# Minibinder design against a Prunus Rx N-terminal domain-containing protein

Target, the Rx N-terminal domain-containing protein from Prunus: MRAIVETGRLETSEACLQQVLLQKEELQDEVDQMLTALTTAKEDIDKANMDVGLEIWQEKLRMIRLDKICVDTRHFVEKIKTLLDLLV

Starting minibinder: SDEIIKIDEEILEILEKWADEAEELNESTDEVAEKIEEGELSKEEAKEELSELIDEFISLLKDYPKEIDEKLDEVKEKI

Computed backbone of the complex, before any changes:
């Protein structure tokens, strides 16, 4: 009985780990896209030697979509917490 | 095993720190946006504050996924 239950738990842990790894890889693709967008925005801001109005600076902040990055990060955290509960 | 449970708890702690820091940076972003909208920042000040926020977000998006990968590698080695 103990050996059968222990084997069942181990197989479930491996299946849960594979699910977490797949979710992490999908999220890493999103993180990489956000890093590219942030790097591009940083270059655009650093190159702005211009006397452009502050409204243009506000638009660049919106185009970076920092609020979206925070929401996406929080969604990733919630997904991982759910999958890790199955691991335990 | 007890080792996997402990690593799982460490991953949850990392995720919590990540979410907390992302929220703090989002609040800082709102503050910079408000200063720009109210005209409180010169063009050079706005550029500097936006650049700093971007650098902090880049660091956050690089560092926490790496910490999680390290913990997942530990789980993989123990199963």
């Amino acid at each position: 009985m103990r050996a059968i239950v222990e084997t069942g738990r181990l197989e479930t842990s491996e299946a849960c780990l594979q699910q977490v790894l797949l979710q992490k890889e999908e999220l890493q693709d999103e993180v990489d896209q956000m890093l590219t967008a942030l790097t591009t925005a940083k270059e655009d801001i650093d190159k702005a030697n211009m006397d452009v109005g502050l409204e243009i600076w506000q638009e660049k902040l919106r185009m970076i979509r920092l609020d979206k990055i925070c929401v996406d990060t929080r969604h990733f955290v919630e997904k991982i917490k759910t999958l890790l509960d199955l691991l335990v | 095993s007890d080792e996997i449970i402990k690593i799982d708890e460490e991953i949850l702690e990392i995720l919590e720190k990540w979410a907390d820091e992302a929220e703090e940076l989002n609040e800082s972003t709102d503050e910079v946006a408000e200063k720009i909208e109210e005209g409180e920042l010169s063009k050079e000040e706005a550029k500097e504050e936006l650049s700093e926020l971007i650098d902090e977000f880049i660091s956050l998006l690089k560092d926490y996924p790496k910490e999680i990968d390290e913990k997942l590698d530990e789980v993989k080695e123990k199963i």

All structures and binding outcomes described here were predicted computationally, and none was measured.

Step 1. F57I, in the binder's second helix, gave a better predicted binder and was carried forward. F57 had rested against the target's L66, I69 and C70; isoleucine kept L66, left the others and reached L38. A smaller, branched side chain may fit between these target leucines more easily than a rigid ring.

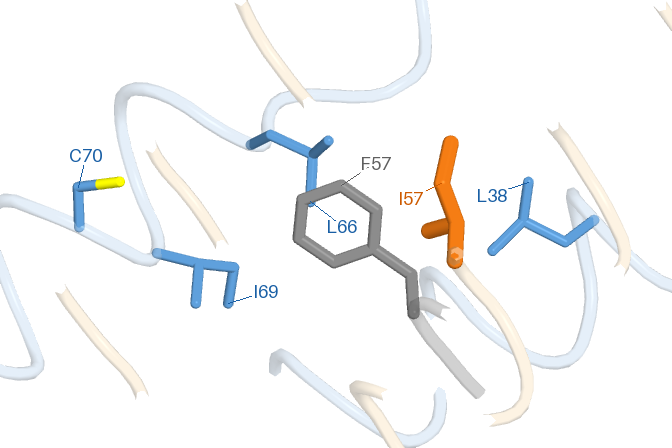
F57I beside target L38, L66, I69 and C70, with the old side chain gray, the new one orange and target residues blue. Each close-up shows one of several predicted models, with close polar atoms joined by dashes; the text follows the consensus of the predictions, so the two can differ.

Step 2. With D8G/L15F in the first helix, the design was a poorer predicted binder than the best design so far. D8 had lain against target L84, which glycine only grazed. F15 kept leucine's contacts with target T73, F76 and V77 and added I80. Glycine's weak helix propensity or crowding by the ring could have been responsible.

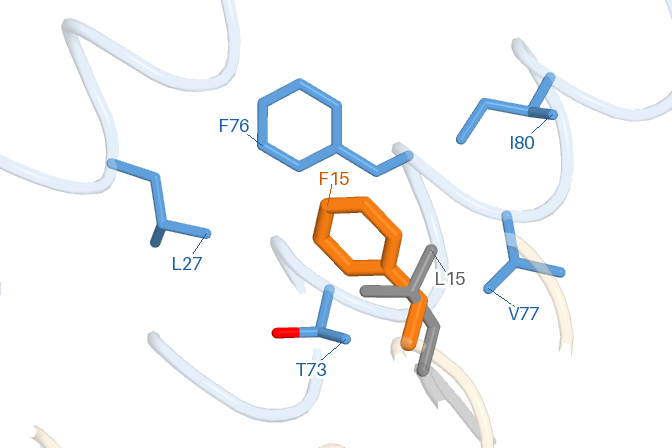
L15F with target L27, T73, F76, V77 and I80.

Step 3. L12I/A22K, both in the first helix, made a far poorer predicted binder. No reliable complex emerged, so the new contacts are unknown. L12 had packed against target V77, I80 and K81, while A22 sat just within reach of target L66 and C70, where a long, charged lysine may have lacked room.

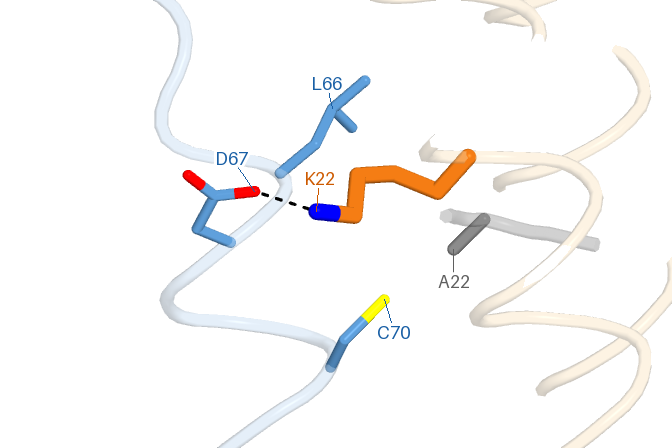
A22K with target L66, D67 and C70.

Step 4. The E23R/L53P variant was a much poorer predicted binder, and its placement on the target was uncertain. E23 had formed a salt bridge with target R74, which arginine would be expected to repel. L53 had only brushed target L61, but proline could have disrupted the binder's second helix. Either mutation might explain the result.

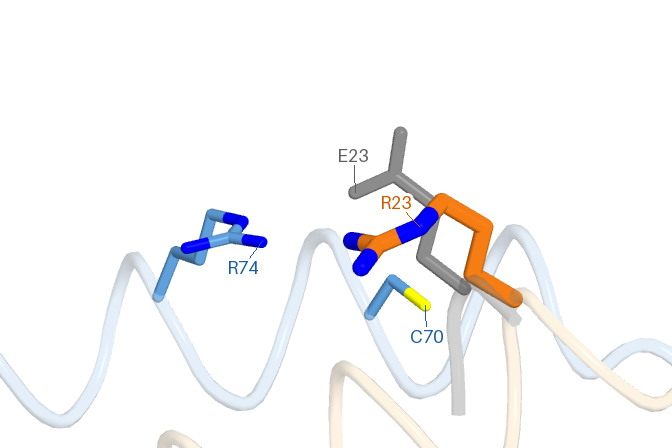
E23R near target C70 and R74, with the variant superimposed on the earlier design's pose.

Step 5. V32I left predicted binding about the same and was not kept. Neither side chain at this first-helix position touched the target consistently, so the extra carbon apparently had little to offer the interface.

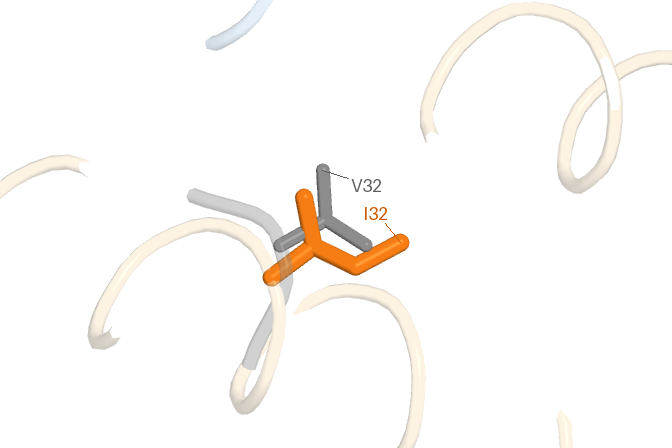
V32I, with no target residue near enough to be drawn.

Step 6. N26L/D69N produced a poorer predicted binder. L26, in the first helix, touched target L66 and D67 just as asparagine had. In the second helix, D69's salt bridge with target K24 became a hydrogen bond and packing contact from N69. Losing the charge attraction was a plausible cost, although neither mutation was tested alone.

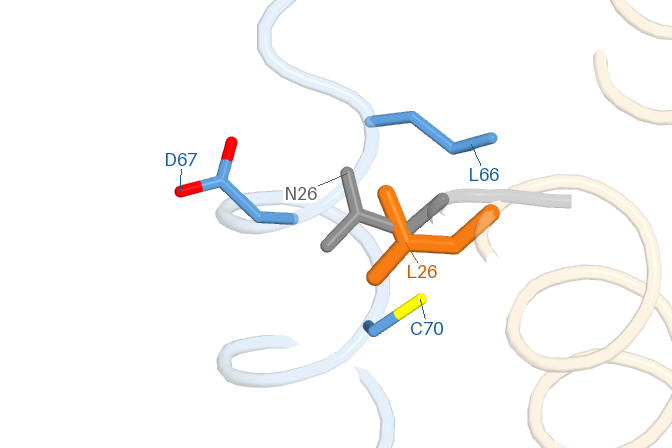
N26L with target L66, D67 and C70.

Step 7. W18M/N26S, in the first helix, yielded a better predicted binder and became the best design so far. W18 had spanned target L27, V31, I69 and T73; methionine kept only L27 and T73, and the binder's P65 now met V31. S26 retained target L66 but left D67. The smaller side chains may have let the binder settle more comfortably.

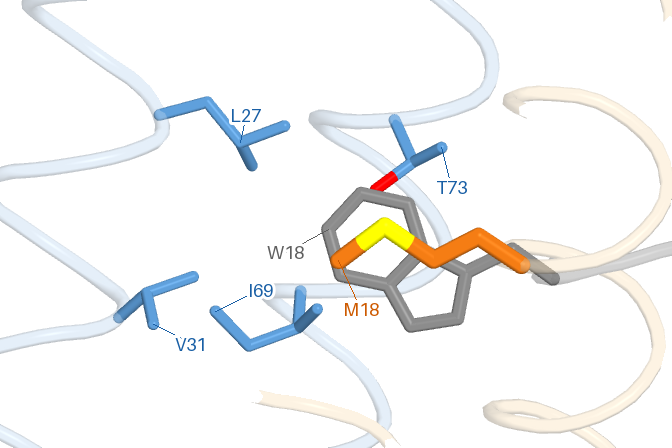
W18M with target L27, V31, I69 and T73.

Step 8. A far poorer predicted binder came from P65E, in the second helix. Proline had packed against target V31. Glutamate also touched V31 and added Q28, but it brought a negative charge close to the target's D32. Repulsion there probably outweighed any benefit of removing a proline from a helix.

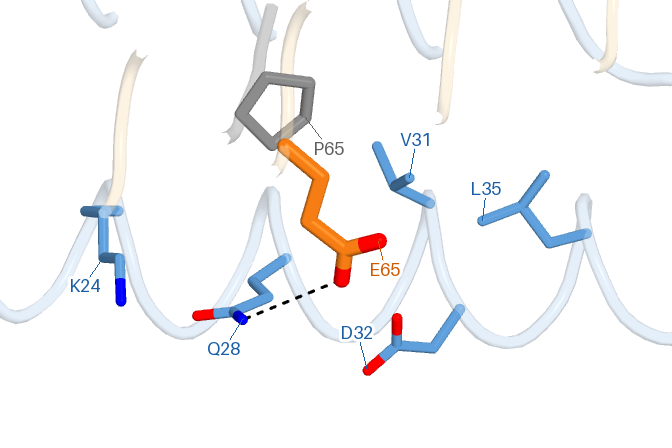
P65E with target K24, Q28, V31, D32 and L35.

Step 9. D69K/E77K, both in the second helix, made the design a poorer predicted binder. K69 still lay against target K24, but a salt bridge had given way to like charges, and the binder's I68 shifted from K24 to target F76. Position 77 had no stable target contact before or after, making the reversal at 69 the likelier cause.

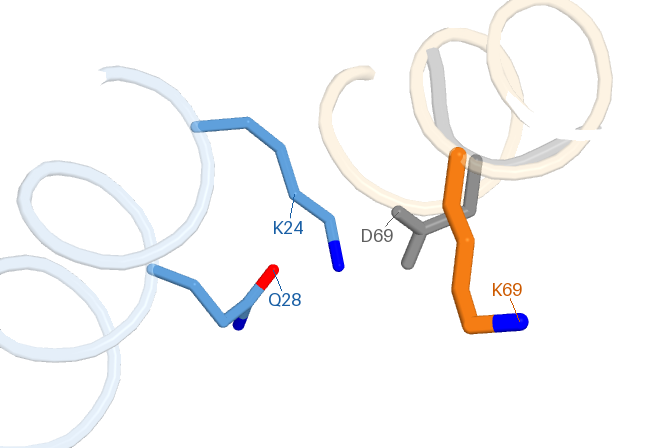
D69K with target K24 and Q28.

Step 10. M18W, which restored the original tryptophan, was a poorer predicted binder. Methionine had touched target L27 and T73, whereas the ring touched L27, V31 and I69, and the binder's A22 lost target L66. This single mutation showed that methionine was favored with S26 present, perhaps because a slim, flexible chain fits the site better.

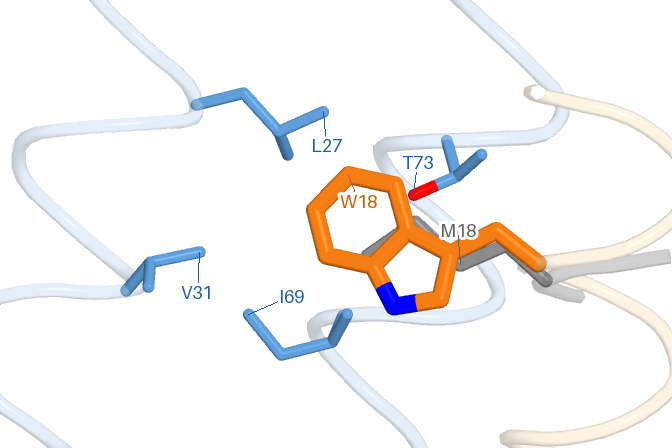
M18W with target L27, V31, I69 and T73.

Step 11. The D8Q/I68A design was a much poorer predicted binder. Q8 packed against target L84 as aspartate had, but A68, in the second helix, lost isoleucine's contact with target K24. The binder's M18 and P65 also lost their packing partners. Removing the bulk of I68 may have loosened this region, though D8Q could have contributed.

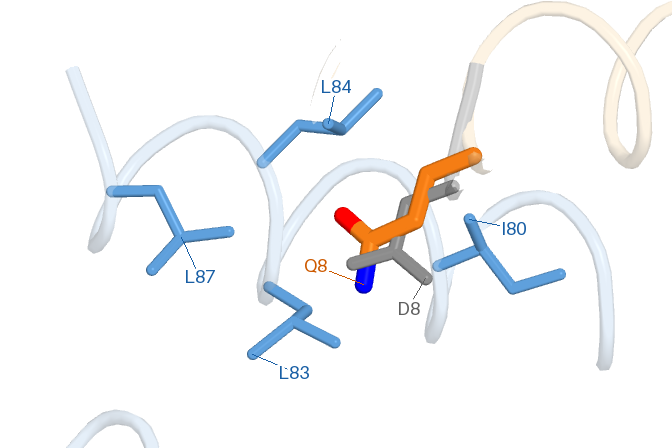
D8Q with target I80, L83, L84 and L87.

Step 12. L12R gave a poorer predicted binder. Arginine formed a salt bridge with target D85 but gave up leucine's packing against target V77, I80 and K81. The new charge pair apparently did not make up for leaving that largely nonpolar patch.

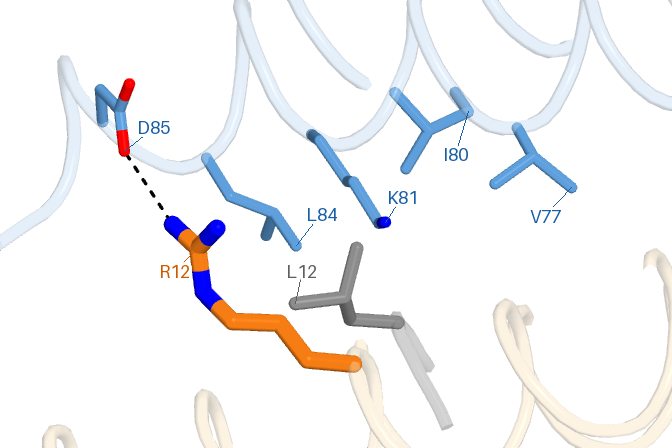
L12R with target V77, I80, K81, L84 and D85.

Step 13. With I11A/E16Q in the first helix, the design became a far poorer predicted binder. Alanine lost I11's contact with target I80, and Q16 only skimmed target V77 and K81, whereas E16 had packed against V77. The binder's I5 and M18 lost contacts too, suggesting a wider loosening of this helix.

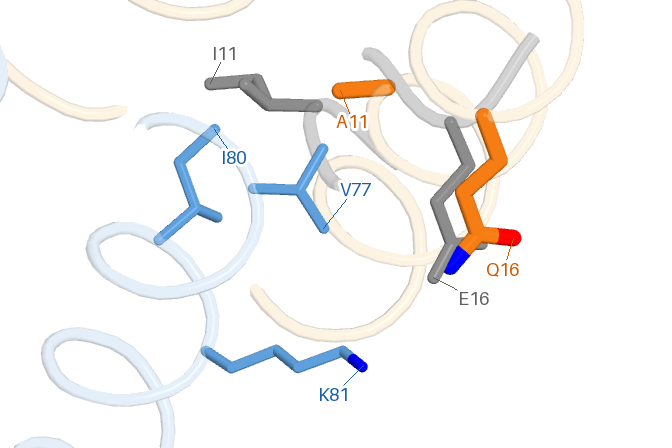
I11A/E16Q with target V77, I80 and K81.

Step 14. L61Q, in the binder's second helix, was a much poorer predicted binder. Leucine had sat against the target's nonpolar V31, M34 and L35, and with glutamine no dependable binding pose was found. A polar amide would probably lack hydrogen-bond partners in this patch.

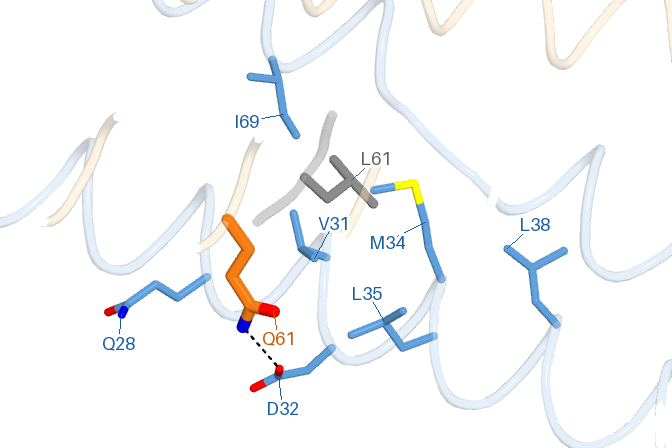
L61Q with target Q28, V31, D32, M34, L35, L38 and I69.

Step 15. L12I/A19P resulted in a poorer predicted binder. I12 kept target V77 and K81 but exchanged I80 for L84. P19 touched target T73 and R74 as alanine had, while the binder's L15 slid from T73 and F76 to I80. Proline may have distorted the first helix, though L12I could have shared the blame.

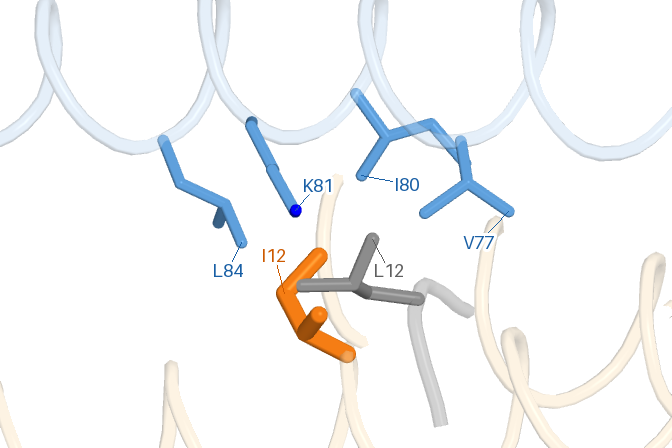
L12I with target V77, I80, K81 and L84.

Step 16. M18H/S26V was a poorer predicted binder than the best design so far. Histidine lost methionine's packing against target L27 and T73, while V26 kept target L66 and added D67. The more polar ring may have been a poor match at 18, but the mutations were not separated.

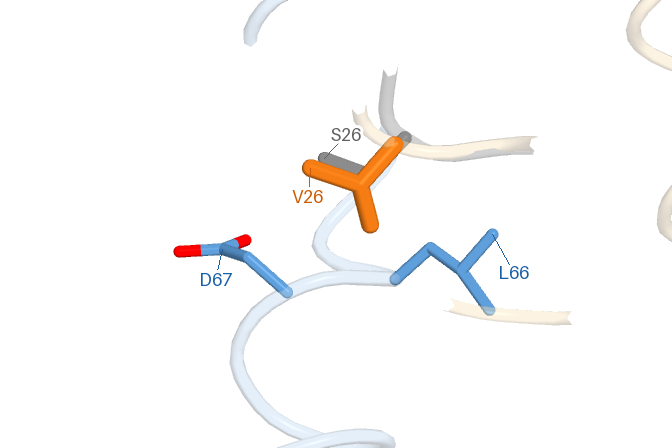
S26V with target L66 and D67.

Step 17. D8L/I11V made a better predicted binder, and both mutations were carried forward. L8 kept aspartate's contact with target L84 and also reached V20, while V11 held target I80 as isoleucine had. The binder's I5 gained L84 as well. Replacing a charge with leucine on this nonpolar surface was a plausible benefit, though only the pair was tested.

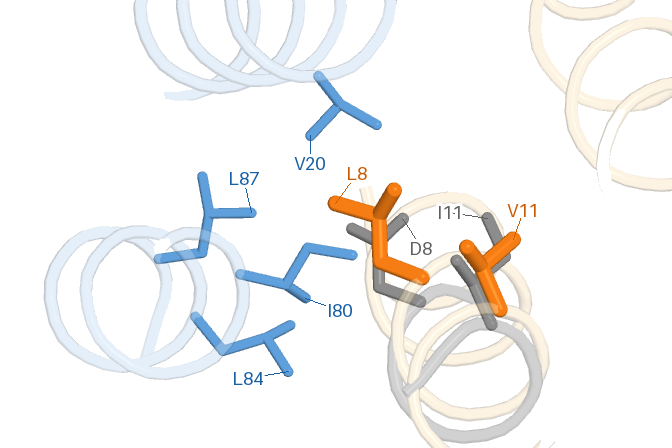
D8L/I11V with target V20, I80, L84 and L87.

Step 18. L8V/K43F gave an about equally good predicted binder and was not retained. V8 kept target V20 and L84 and added C16. In the second helix, F43 kept target M50 and L54 and added A48 and N49, but lost lysine's hydrogen bond to the M50 backbone. Gains and losses may have cancelled.

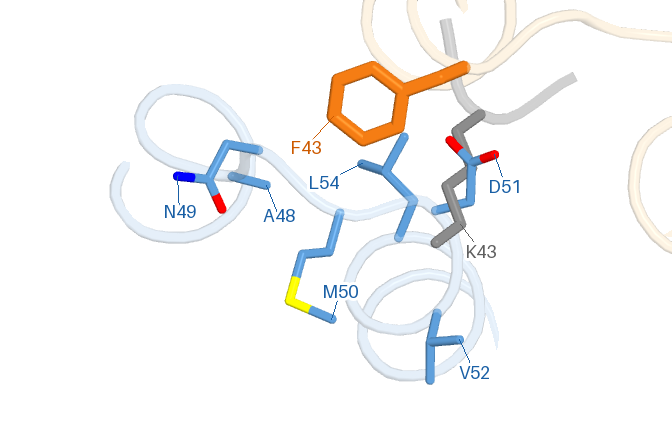
K43F with target A48, N49, M50, D51, V52 and L54.

Step 19. D55A, in the second helix, left predicted binding essentially unchanged and was not kept. The salt bridge with target K42 disappeared, and alanine hardly reached that lysine. The binder's S51 switched from packing against K42 to hydrogen bonding with it, which may have compensated.

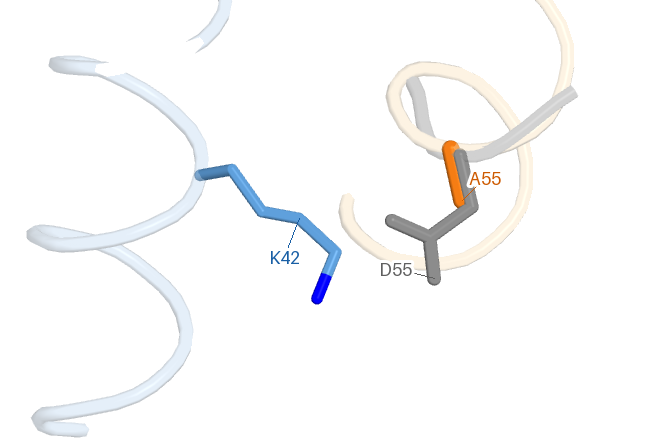
D55A with target K42.

The best design overall came from step 17 and carried D8L/I11V/W18M/N26S/F57I. It was a far better predicted binder than the starting design, with a confidently modelled interface.

Final minibinder: SDEIIKILEEVLEILEKMADEAEELSESTDEVAEKIEEGELSKEEAKEELSELIDEIISLLKDYPKEIDEKLDEVKEKI

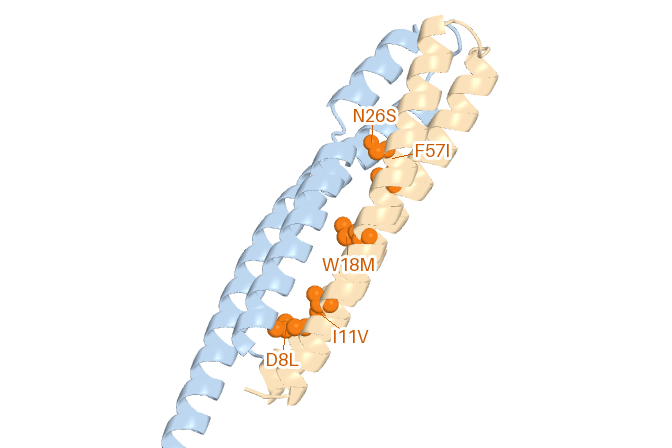
The final complex, with the target pale blue, the binder pale orange and side chains that differ from the start as orange spheres.

The predictions favor medium-sized nonpolar side chains along both binder helices. On the second, these are L61 against target V31, M34 and L35, and I57 against target L38 and L66. On the first, they are L12 against target V77, I80 and K81, and M18 near target T73. Evidence from paired mutations also supports leucine or valine at binder position 8, facing target V20 and L84, and more bulk than alanine at 11 and 68.

Among charged contacts, the predictions favor keeping binder D69 opposite target K24 and, less certainly, E23 opposite target R74; D55's bridge to target K42 appears dispensable. They argue against an acid at binder position 65 near target D32, glutamine at 61, arginine at 12, and large rings at 18 or 57. New helical prolines and lysine at 22 also look risky, although these were tried only alongside other mutations.